# Nanobody substitutions against a Bacteroidota ABM domain-containing protein

The target is an ABM domain-containing protein from Bacteroidota.

Target sequence: MSTTAEIICVAAEWRTRPEHVDTICRLMREAATAVRAHEPGNLLYVAHQDPKDPAHFLFYEQYANQAALDAHVASAHYKELVAAQIVPLLTERNVTLYRLLA

Starting nanobody, numbered sequentially along the chain: EVQLVESGGGLVQPGGSLRLSCAASGFSVSTSIMAWFRQAPGKEREFVAESISADLISYGASVVGRFTMSRDDSKNTVYLQMNSLRAEDTAVYYCAAFPKVSPTSAALYWGQGTLVTVSS

Predicted structure:
């Protein structure tokens, strides 16, 4: 059981080239499916695409605590989908961590 | 100007160790996502390690337990300690970074690479 004070929120903003948009969409959907299936410590994992710029994306994520976030980045699906396939296709990547306020 | 310069590559025997360095300029490694990739001749580029922060690090399946990524903020440098090296670790190793170039933008940059050869 986690408390609001332990919850770690992640805002991951990505940009890619137009020719990679369909690939990123597919990989983001696969990653979301794997997180939901295999990460009990993930509380939220939502992919967003900018309606004004299809090559601009946001993942908003919440993890029960630090151990849950550590497990996310250590997972096979993170390594195989995000680190190995998505990241090299990005032109920009910004990740910001927050505490859950309300 | 953002620059990444890798060093520390060379010839090493199987079972040996090497430490790679990636010296950064034009941005702070302490606030940036840093990564290592490698590419063997004739193969696609392979993820090796990434450090989202000093305490949030992920490793490729083929190197976990053998390679360790770290940062030295005072030298604006990241390292890849490679232990128990195998012939299949032979590759050009590339440092990659997403330095924050504005509060809302962190573009991808690559270093030139450093060659690691694992051979008896």
């Amino acid at each position: 059981m986690s408390t609001t004070a332990e919850i770690i929120c992640v805002a991951a903003e990505w940009r890619t080239r137009p020719e990679h948009v369909d690939t990123i969409c597919r990989l983001m959907r696969e990653a979301a499916t794997a997180v939901r299936a295999h990460e009990p410590g993930n509380l939220l994992y939502v992919a967003h695409q900018d309606p004004k710029d299809p090559a601009h994306f946001l993942f908003y994520e919440q993890y029960a605590n630090q151990a849950a976030l550590d497990a996310h980045v250590a997972s096979a699906h993170y390594k195989e989908l995000v680190a190995a396939q998505i990241v090299p296709l990005l032109t920009e990547r910004n990740v910001t961590l927050y505490r859950l306020l309300a | 100007e953002v620059q990444l310069v890798e060093s520390g590559g060379g010839l090493v025997q199987p079972g040996g160790s090497l430490r790679l360095s990636c010296a950064a300029s034009g941005f702070s490694v302490s606030t940036s996502i840093m990564a290592w990739f490698r590419q063997a001749p004739g193969k696609e580029r392979e993820f090796v390690a990434e450090s989202i922060s000093a305490d949030l690090i992920s490793y490729g399946a083929s190197v976990v337990g053998r390679f360790t990524m770290s940062r030295d903020d005072s030298k604006n440098t990241v390292y890849l300690q490679m232990n128990s090296l195998r012939a299949e670790d032979t590759a050009v190793y590339y440092c990659a970074a997403f330095p924050k170039v504005s509060p809302t933008s962190a573009a991808l940059y690559w270093g030139q690479g450093t060659l690691v050869t694992v051979s008896s």

All structures, and all gains, losses and ties in binding, are computed rather than measured.

## Trial 1: Ile52Val

Q: Is Ile52Val a predicted upgrade over the template, meaning the best design so far?

A: No, it is a predicted downgrade. Ile52, in the binder's CDR2, rests against target Val95. Valine is one carbon shorter and only grazes Tyr78, Arg93 and Val95, so reach probably matters here. A contact gained between binder Leu108 and target Thr91 does not compensate.

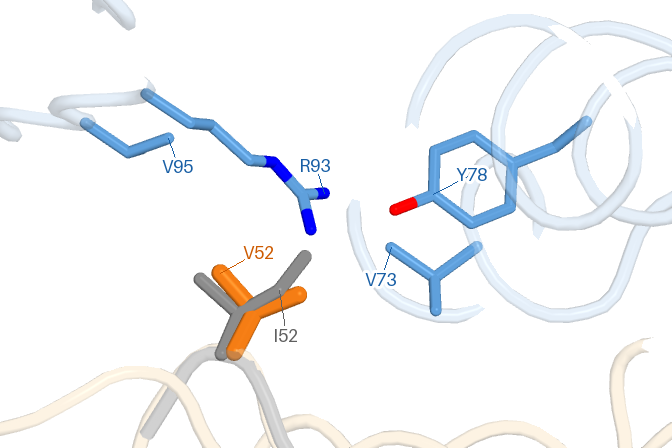
Ile52Val near target Val73, Tyr78, Arg93 and Val95, with the old side chain gray, the new one orange and target residues blue. Only one of the repeated predictions is pictured each time, with dashes for its possible hydrogen bonds; the discussion ignores those that don't recur across predictions.

## Trial 2: Met34Val and Ala107Arg

Q: How do Met34Val and Ala107Arg together alter the modelled interaction?

A: They enhance it, and this design becomes the template. CDR1 position 34 makes no lasting target contact with either residue. In CDR3, Ala107 only brushes target Thr91 and Glu92, whereas arginine lies against Glu92, whose negative charge may suit it. Binder Leu108 also gains contact with Thr91. Neither substitution can take sole credit.

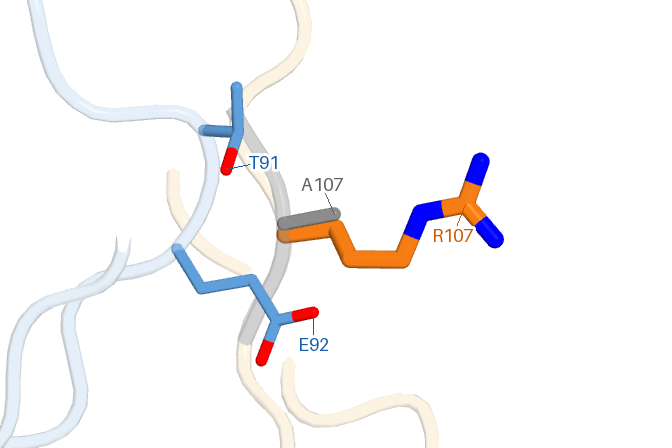
Ala107Arg beside target Thr91 and Glu92.

## Trial 3: Ser58Tyr

Q: Imagine the template with only Ser58Tyr changed. How would its predicted affinity compare?

A: It would be far lower. Ser58, in CDR2, sits against target Val73 and hydrogen-bonds to its backbone. With tyrosine, no reliable binding arrangement emerges. The bulky ring may not fit where the small serine does.

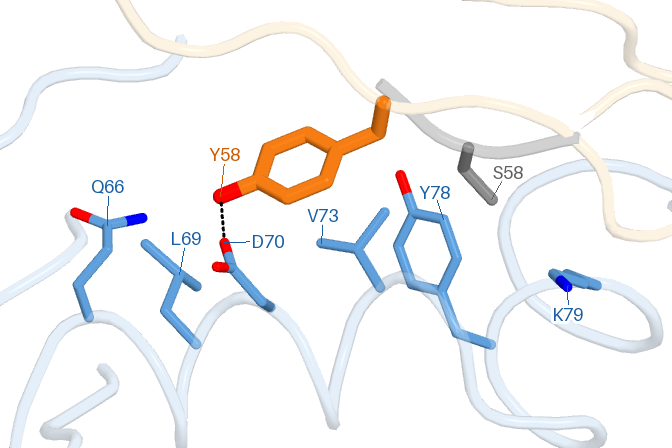
Ser58Tyr with target Gln66, Leu69, Asp70, Val73, Tyr78 and Lys79.

## Trial 4: Lys100Gly

Q: Is it true that Lys100Gly would leave predicted binding unaffected?

A: No, it would drop sharply. CDR3's Lys100 only skims target Asn94, and glycine makes no lasting contact. Binder Phe98 gains contact with target Leu90, but binder Ser105 loses its hydrogen bond to Glu92. Glycine's flexibility may unsettle the loop.

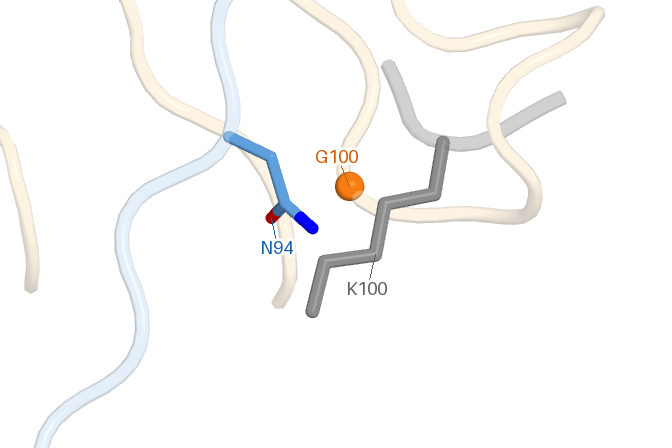
Lys100Gly near target Asn94.

## Trial 5: Arg107Lys

Q: Is Arg107Lys a predicted upgrade over the template?

A: No, it is a sideways move in the predictions, and arginine stays. Both residues lie against target Glu92. Each is long and positively charged, which may make them interchangeable beside this acid.

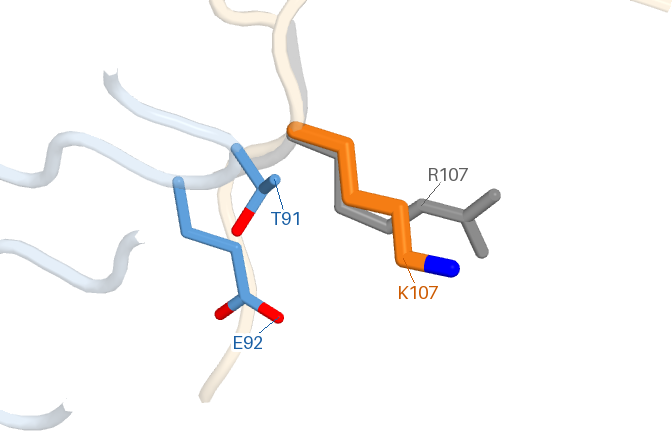
Arg107Lys beside target Thr91 and Glu92.

## Trial 6: Ile33Arg

Q: How does Ile33Arg alter the modelled interaction?

A: It diminishes it. CDR1's Ile33 nestles against target Arg93 and Val95, while arginine merely brushes Val73 and Tyr78. The binder shifts, and its Glu50 loses both the hydrogen bond to Tyr78 and the salt bridge to Arg93. New contacts with target Pro88, Val95 and Leu97 do not make up for this. A positive charge is probably unwelcome so near Arg93.

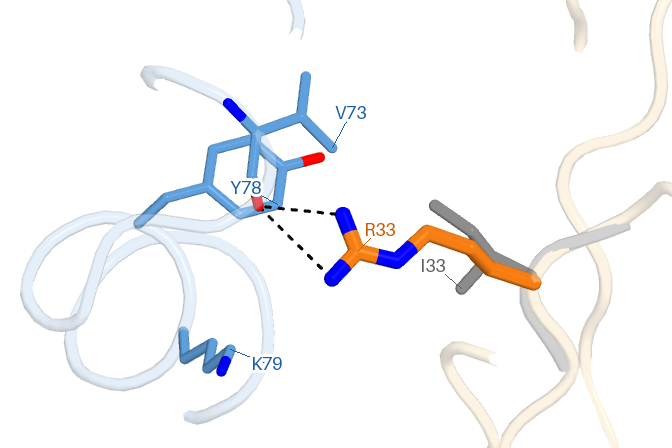
Ile33Arg with target Val73, Tyr78 and Lys79, the old binder overlaid on the new pose.

## Trial 7: Ala106Tyr

Q: Suppose Ala106Tyr is the only change to the template. How would predicted affinity compare?

A: It would be higher, and this design becomes the template. Both residues at this CDR3 position form a backbone-to-backbone hydrogen bond with target Arg93 and lean on Asn94. The ring may cover more surface, but the unchanged contacts do not explain the gain.

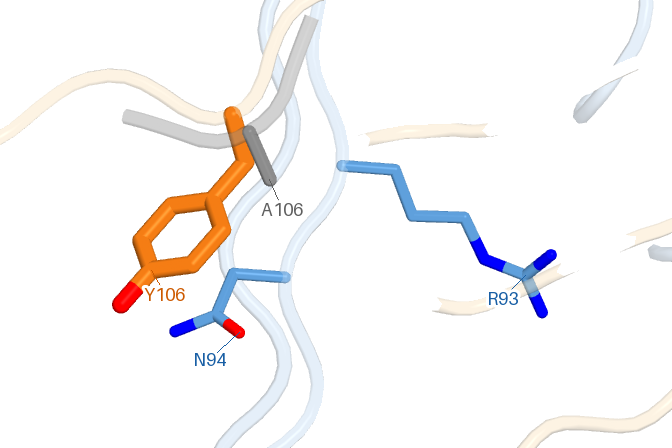
Ala106Tyr beside target Arg93 and Asn94.

## Trial 8: Ser105Thr

Q: Would Ser105Thr leave predicted binding unaffected?

A: Yes, essentially, so serine stays. CDR3's Ser105 hydrogen-bonds to target Glu92, whereas threonine simply rests against it. Contact from the extra methyl group may offset the lost bond.

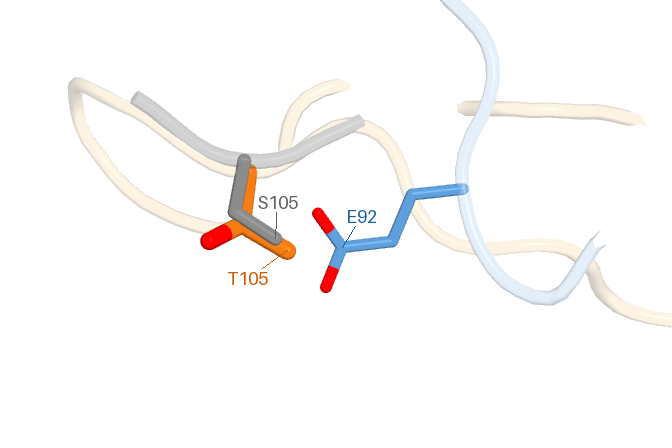
Ser105Thr beside target Glu92.

## Trial 9: Arg107Thr

Q: Does Arg107Thr upgrade the template's predicted binding?

A: No, it downgrades it. In this template Arg107 only grazes target Thr91 and Glu92, as does threonine, so direct contacts do not account for the loss. Since lysine was tolerated, attraction between a positive side chain and Glu92 is a plausible explanation.

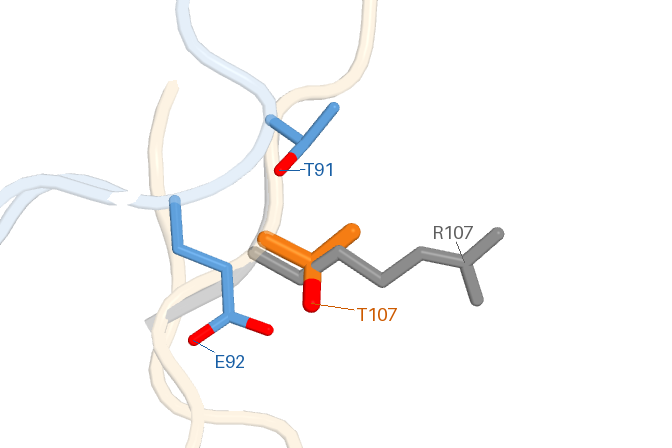
Arg107Thr near target Thr91 and Glu92.

## Trial 10: Tyr59Arg

Q: What does Tyr59Arg do to the modelled interaction?

A: It greatly diminishes it. CDR2's Tyr59 hydrogen-bonds through its backbone to target Lys79, and the arginine variant cannot be placed on the target with confidence. Arginine has the same backbone atoms, so the cause may be poorer support for the loop or repulsion from Lys79.

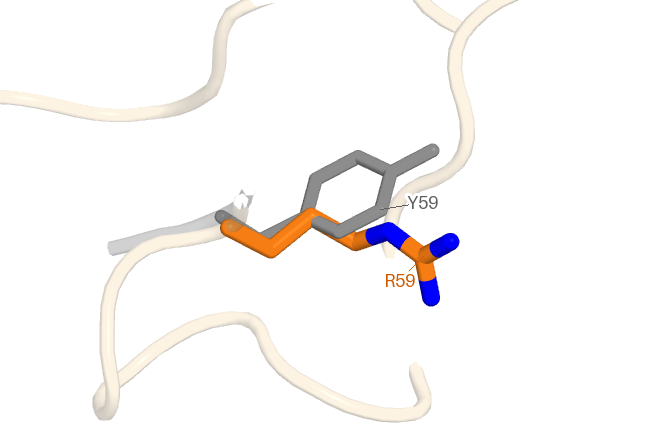
Tyr59Arg, with no target residue close enough to draw.

## Trial 11: Ser58Arg

Q: Picture the template carrying Ser58Arg. How would its predicted affinity compare?

A: It would be lower. The binder adopts a different pose, with arginine against target Lys79 in place of serine's hydrogen bond and contact with Val73. Together with the tyrosine result, this suggests little room for a large side chain.

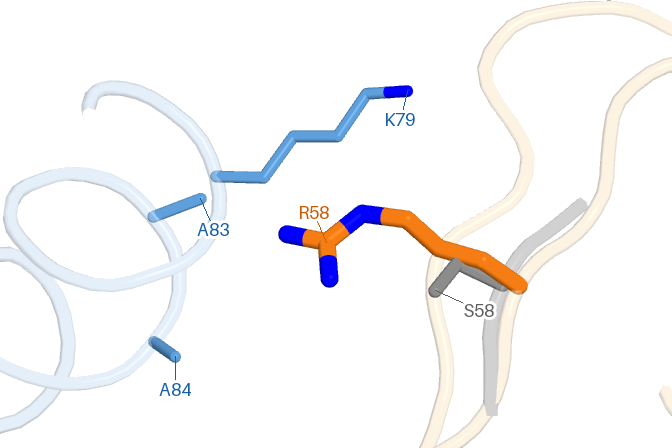
Ser58Arg with target Lys79, Ala83 and Ala84, the old binder overlaid on the new pose.

## Trial 12: Glu50Pro

Q: Is it true that Glu50Pro would leave predicted binding unchanged?

A: No, it would fall steeply. CDR2's Glu50 sits against target Tyr78, hydrogen-bonds to it and forms a salt bridge with Arg93. Proline keeps none of this, and the binder docks differently. Losing the acid probably removes an anchor, though proline may also distort the backbone.

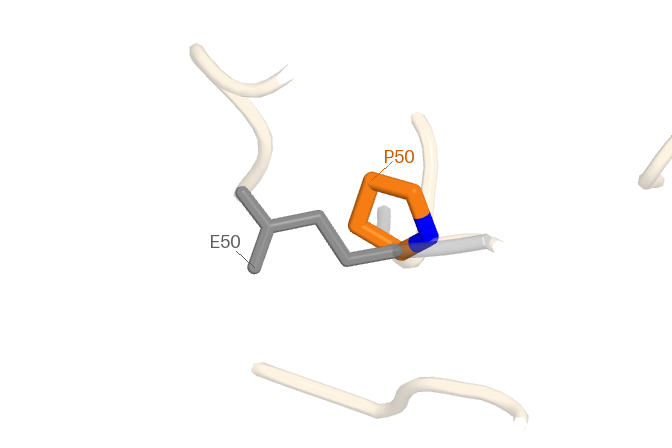
Glu50Pro, with the old binder overlaid on the new pose and no target residue close enough to draw.

## Trial 13: Leu56Phe and Tyr106Ser

Q: Are Leu56Phe and Tyr106Ser together a predicted upgrade?

A: No, they are a large predicted downgrade. In the template, CDR2's Leu56 meets target Leu69 and Val73, while Tyr106 engages Arg93 and Asn94. The variant yields no trustworthy pose. Crowding at 56 or loss of the ring at 106 could be responsible.

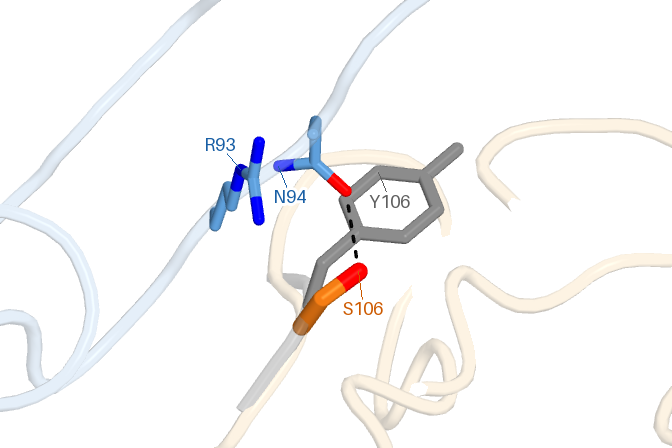
Tyr106Ser with target Arg93 and Asn94.

## Trial 14: Pro99Ala

Q: How does Pro99Ala change the modelled interaction?

A: It enhances it, giving a new template. Neither residue at this CDR3 position keeps contact with the target. Elsewhere, binder Phe47, Arg107 and Trp110 gain contact with target Lys79, Glu92 and Pro88, respectively, while binder Glu50 and Leu108 no longer press against Tyr78 and Thr91. Removing the rigid proline may let the loop settle more favorably.

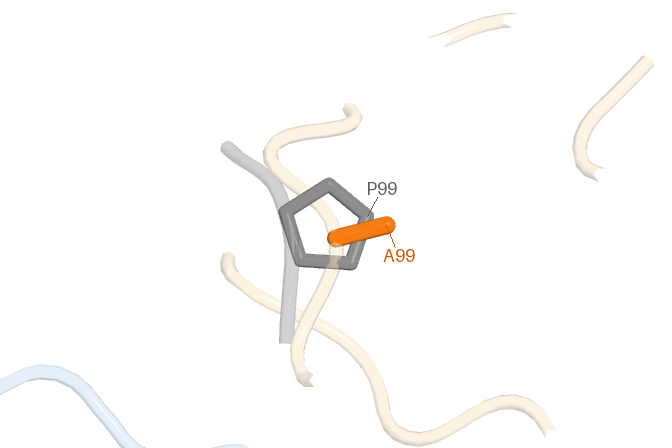
Pro99Ala, with no target residue close enough to draw.

## Trial 15: Ser105Thr

Q: Imagine Ser105Thr in the template that now carries Ala99. How would predicted affinity compare?

A: It would be roughly unchanged, and serine is kept. Threonine again trades the hydrogen bond to target Glu92 for simple contact, and binder Arg107 loses its hold on Glu92. The serine's bond appears dispensable.

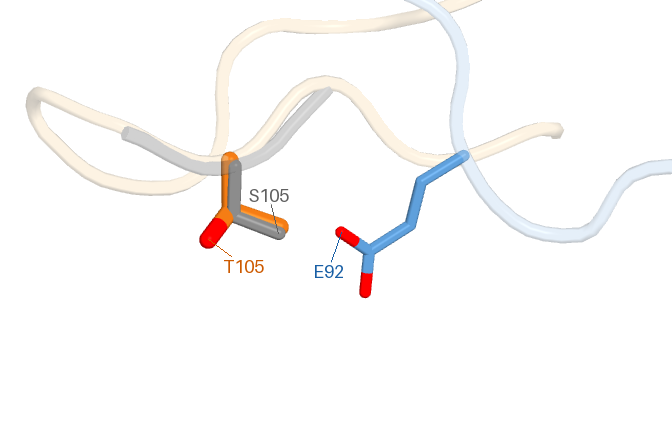
Ser105Thr next to target Glu92.

## Trial 16: Ser28Thr

Q: Would predicted binding be unaffected by Ser28Thr?

A: Yes, essentially, and the template stands. Neither residue at this CDR1 position stays in touch with the target, so an added methyl group probably has little to act on.

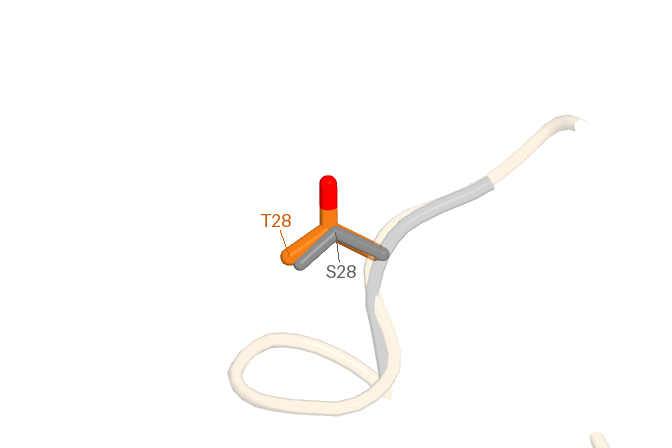
Ser28Thr, with no target residue close enough to draw.

## Trial 17: Ile33Pro and Tyr106His

Q: Do Ile33Pro and Tyr106His together upgrade predicted binding?

A: No, they downgrade it heavily. Pro33 loses isoleucine's contact with target Val95 and only skims Arg93. His106 keeps the backbone bond to Arg93 but no longer leans on Asn94. Binder Ile52 gains contact with Val73. Both substitutions thin the packing along one target strand, and either could drive the loss.

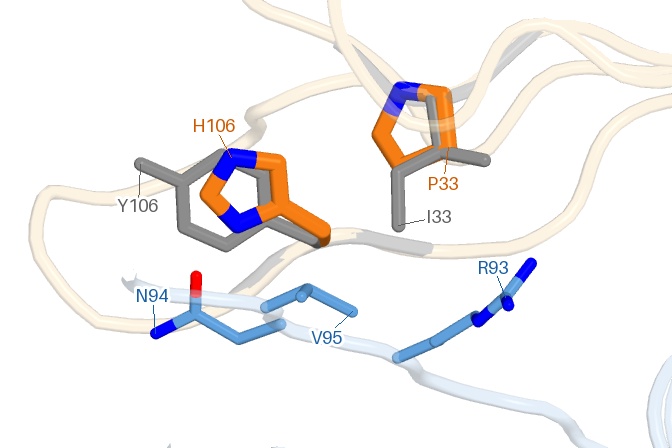
Tyr106His and Ile33Pro with target Arg93, Asn94 and Val95.

## Trial 18: Phe98His

Q: How does Phe98His affect the modelled interaction?

A: It diminishes it greatly. CDR3's Phe98 lies against target Val87, Leu90, Glu92 and Arg93. Histidine trades packing against Leu90 for a hydrogen bond to its backbone and keeps the rest, while binder Ser58 gains contact with Tyr78. This partly hydrophobic site probably prefers a nonpolar ring, even over an added hydrogen bond.

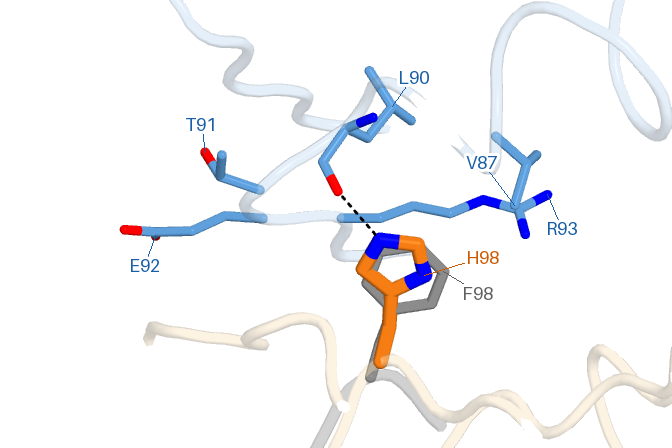
Phe98His among target Val87, Leu90, Thr91, Glu92 and Arg93.

## Trial 19: Leu56Phe and Phe98Val

Q: Suppose the template takes both Leu56Phe and Phe98Val. How would predicted affinity compare?

A: It would be far lower, and no dependable pose emerges. Phenylalanine may crowd target Leu69 and Val73, where leucine fits, and valine may underfill the site by Val87 and Leu90. Leu56Phe never appears alone, so its share is unknown.

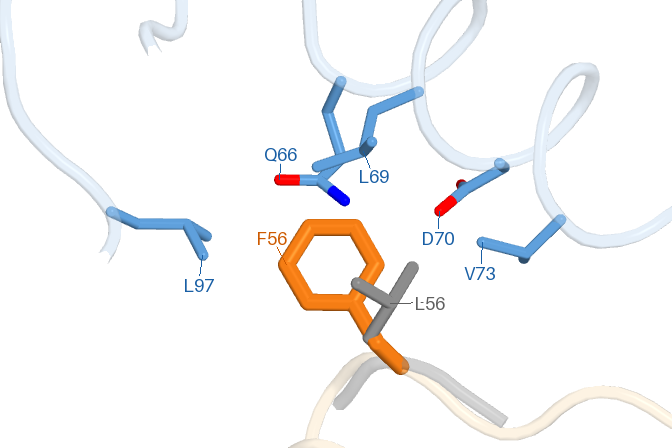
Leu56Phe with target Gln66, Leu69, Asp70, Val73 and Leu97, the variant overlaid on the earlier design's pose.

## The final design

The best design comes from trial 14 and carries Met34Val, Pro99Ala, Ala106Tyr and Ala107Arg. It is predicted to bind far better than the starting nanobody, with a confidently modelled interface.

Final sequence: EVQLVESGGGLVQPGGSLRLSCAASGFSVSTSIVAWFRQAPGKEREFVAESISADLISYGASVVGRFTMSRDDSKNTVYLQMNSLRAEDTAVYYCAAFAKVSPTSYRLYWGQGTLVTVSS

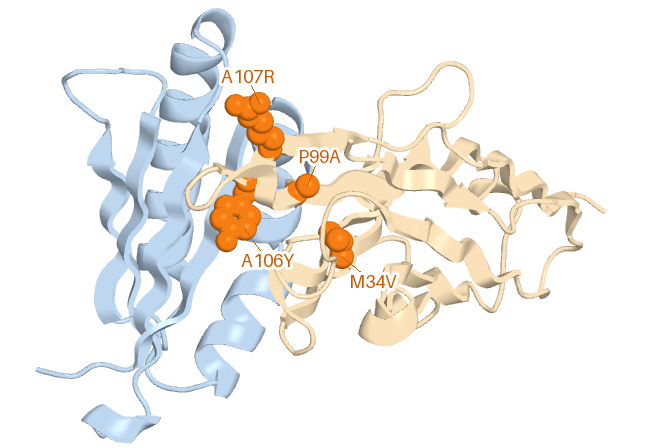
The final complex, with the target pale blue, the binder pale orange and side chains that differ from the start as orange spheres.

## What this target wants from a binder

Along the target strand from Thr91 to Val95, the predictions favor backbone hydrogen bonds from binder positions 106 and 108, with tyrosine preferred to alanine at 106. They favor a long positive side chain at 107, where arginine forms a salt bridge with Glu92 in the final model. Serine and threonine serve equally at 105.

The favored hydrophobic contacts are binder Ile33 and Ile52 on target Val95, and binder Phe98 by Val87 and Leu90. Binder Glu50 supplies an acid for target Tyr78 and Arg93. On the target's helices, the models keep binder Leu56 against Leu69 and Val73, a small Ser58 bonded to Val73, and Tyr59 bonded to Lys79. Framework Phe37, Arg45, Phe47 and Trp110 cover target Lys79, Ala83, Ala84 and Pro88, though these binder positions are untested.

Within CDR3, the predictions prefer alanine to proline at 99 and lysine to glycine at 100, perhaps through loop shape. They disfavor arginine at 33 or 59, proline at 50, a shorter side chain at 52, bulk at 58 and a polar ring at 98.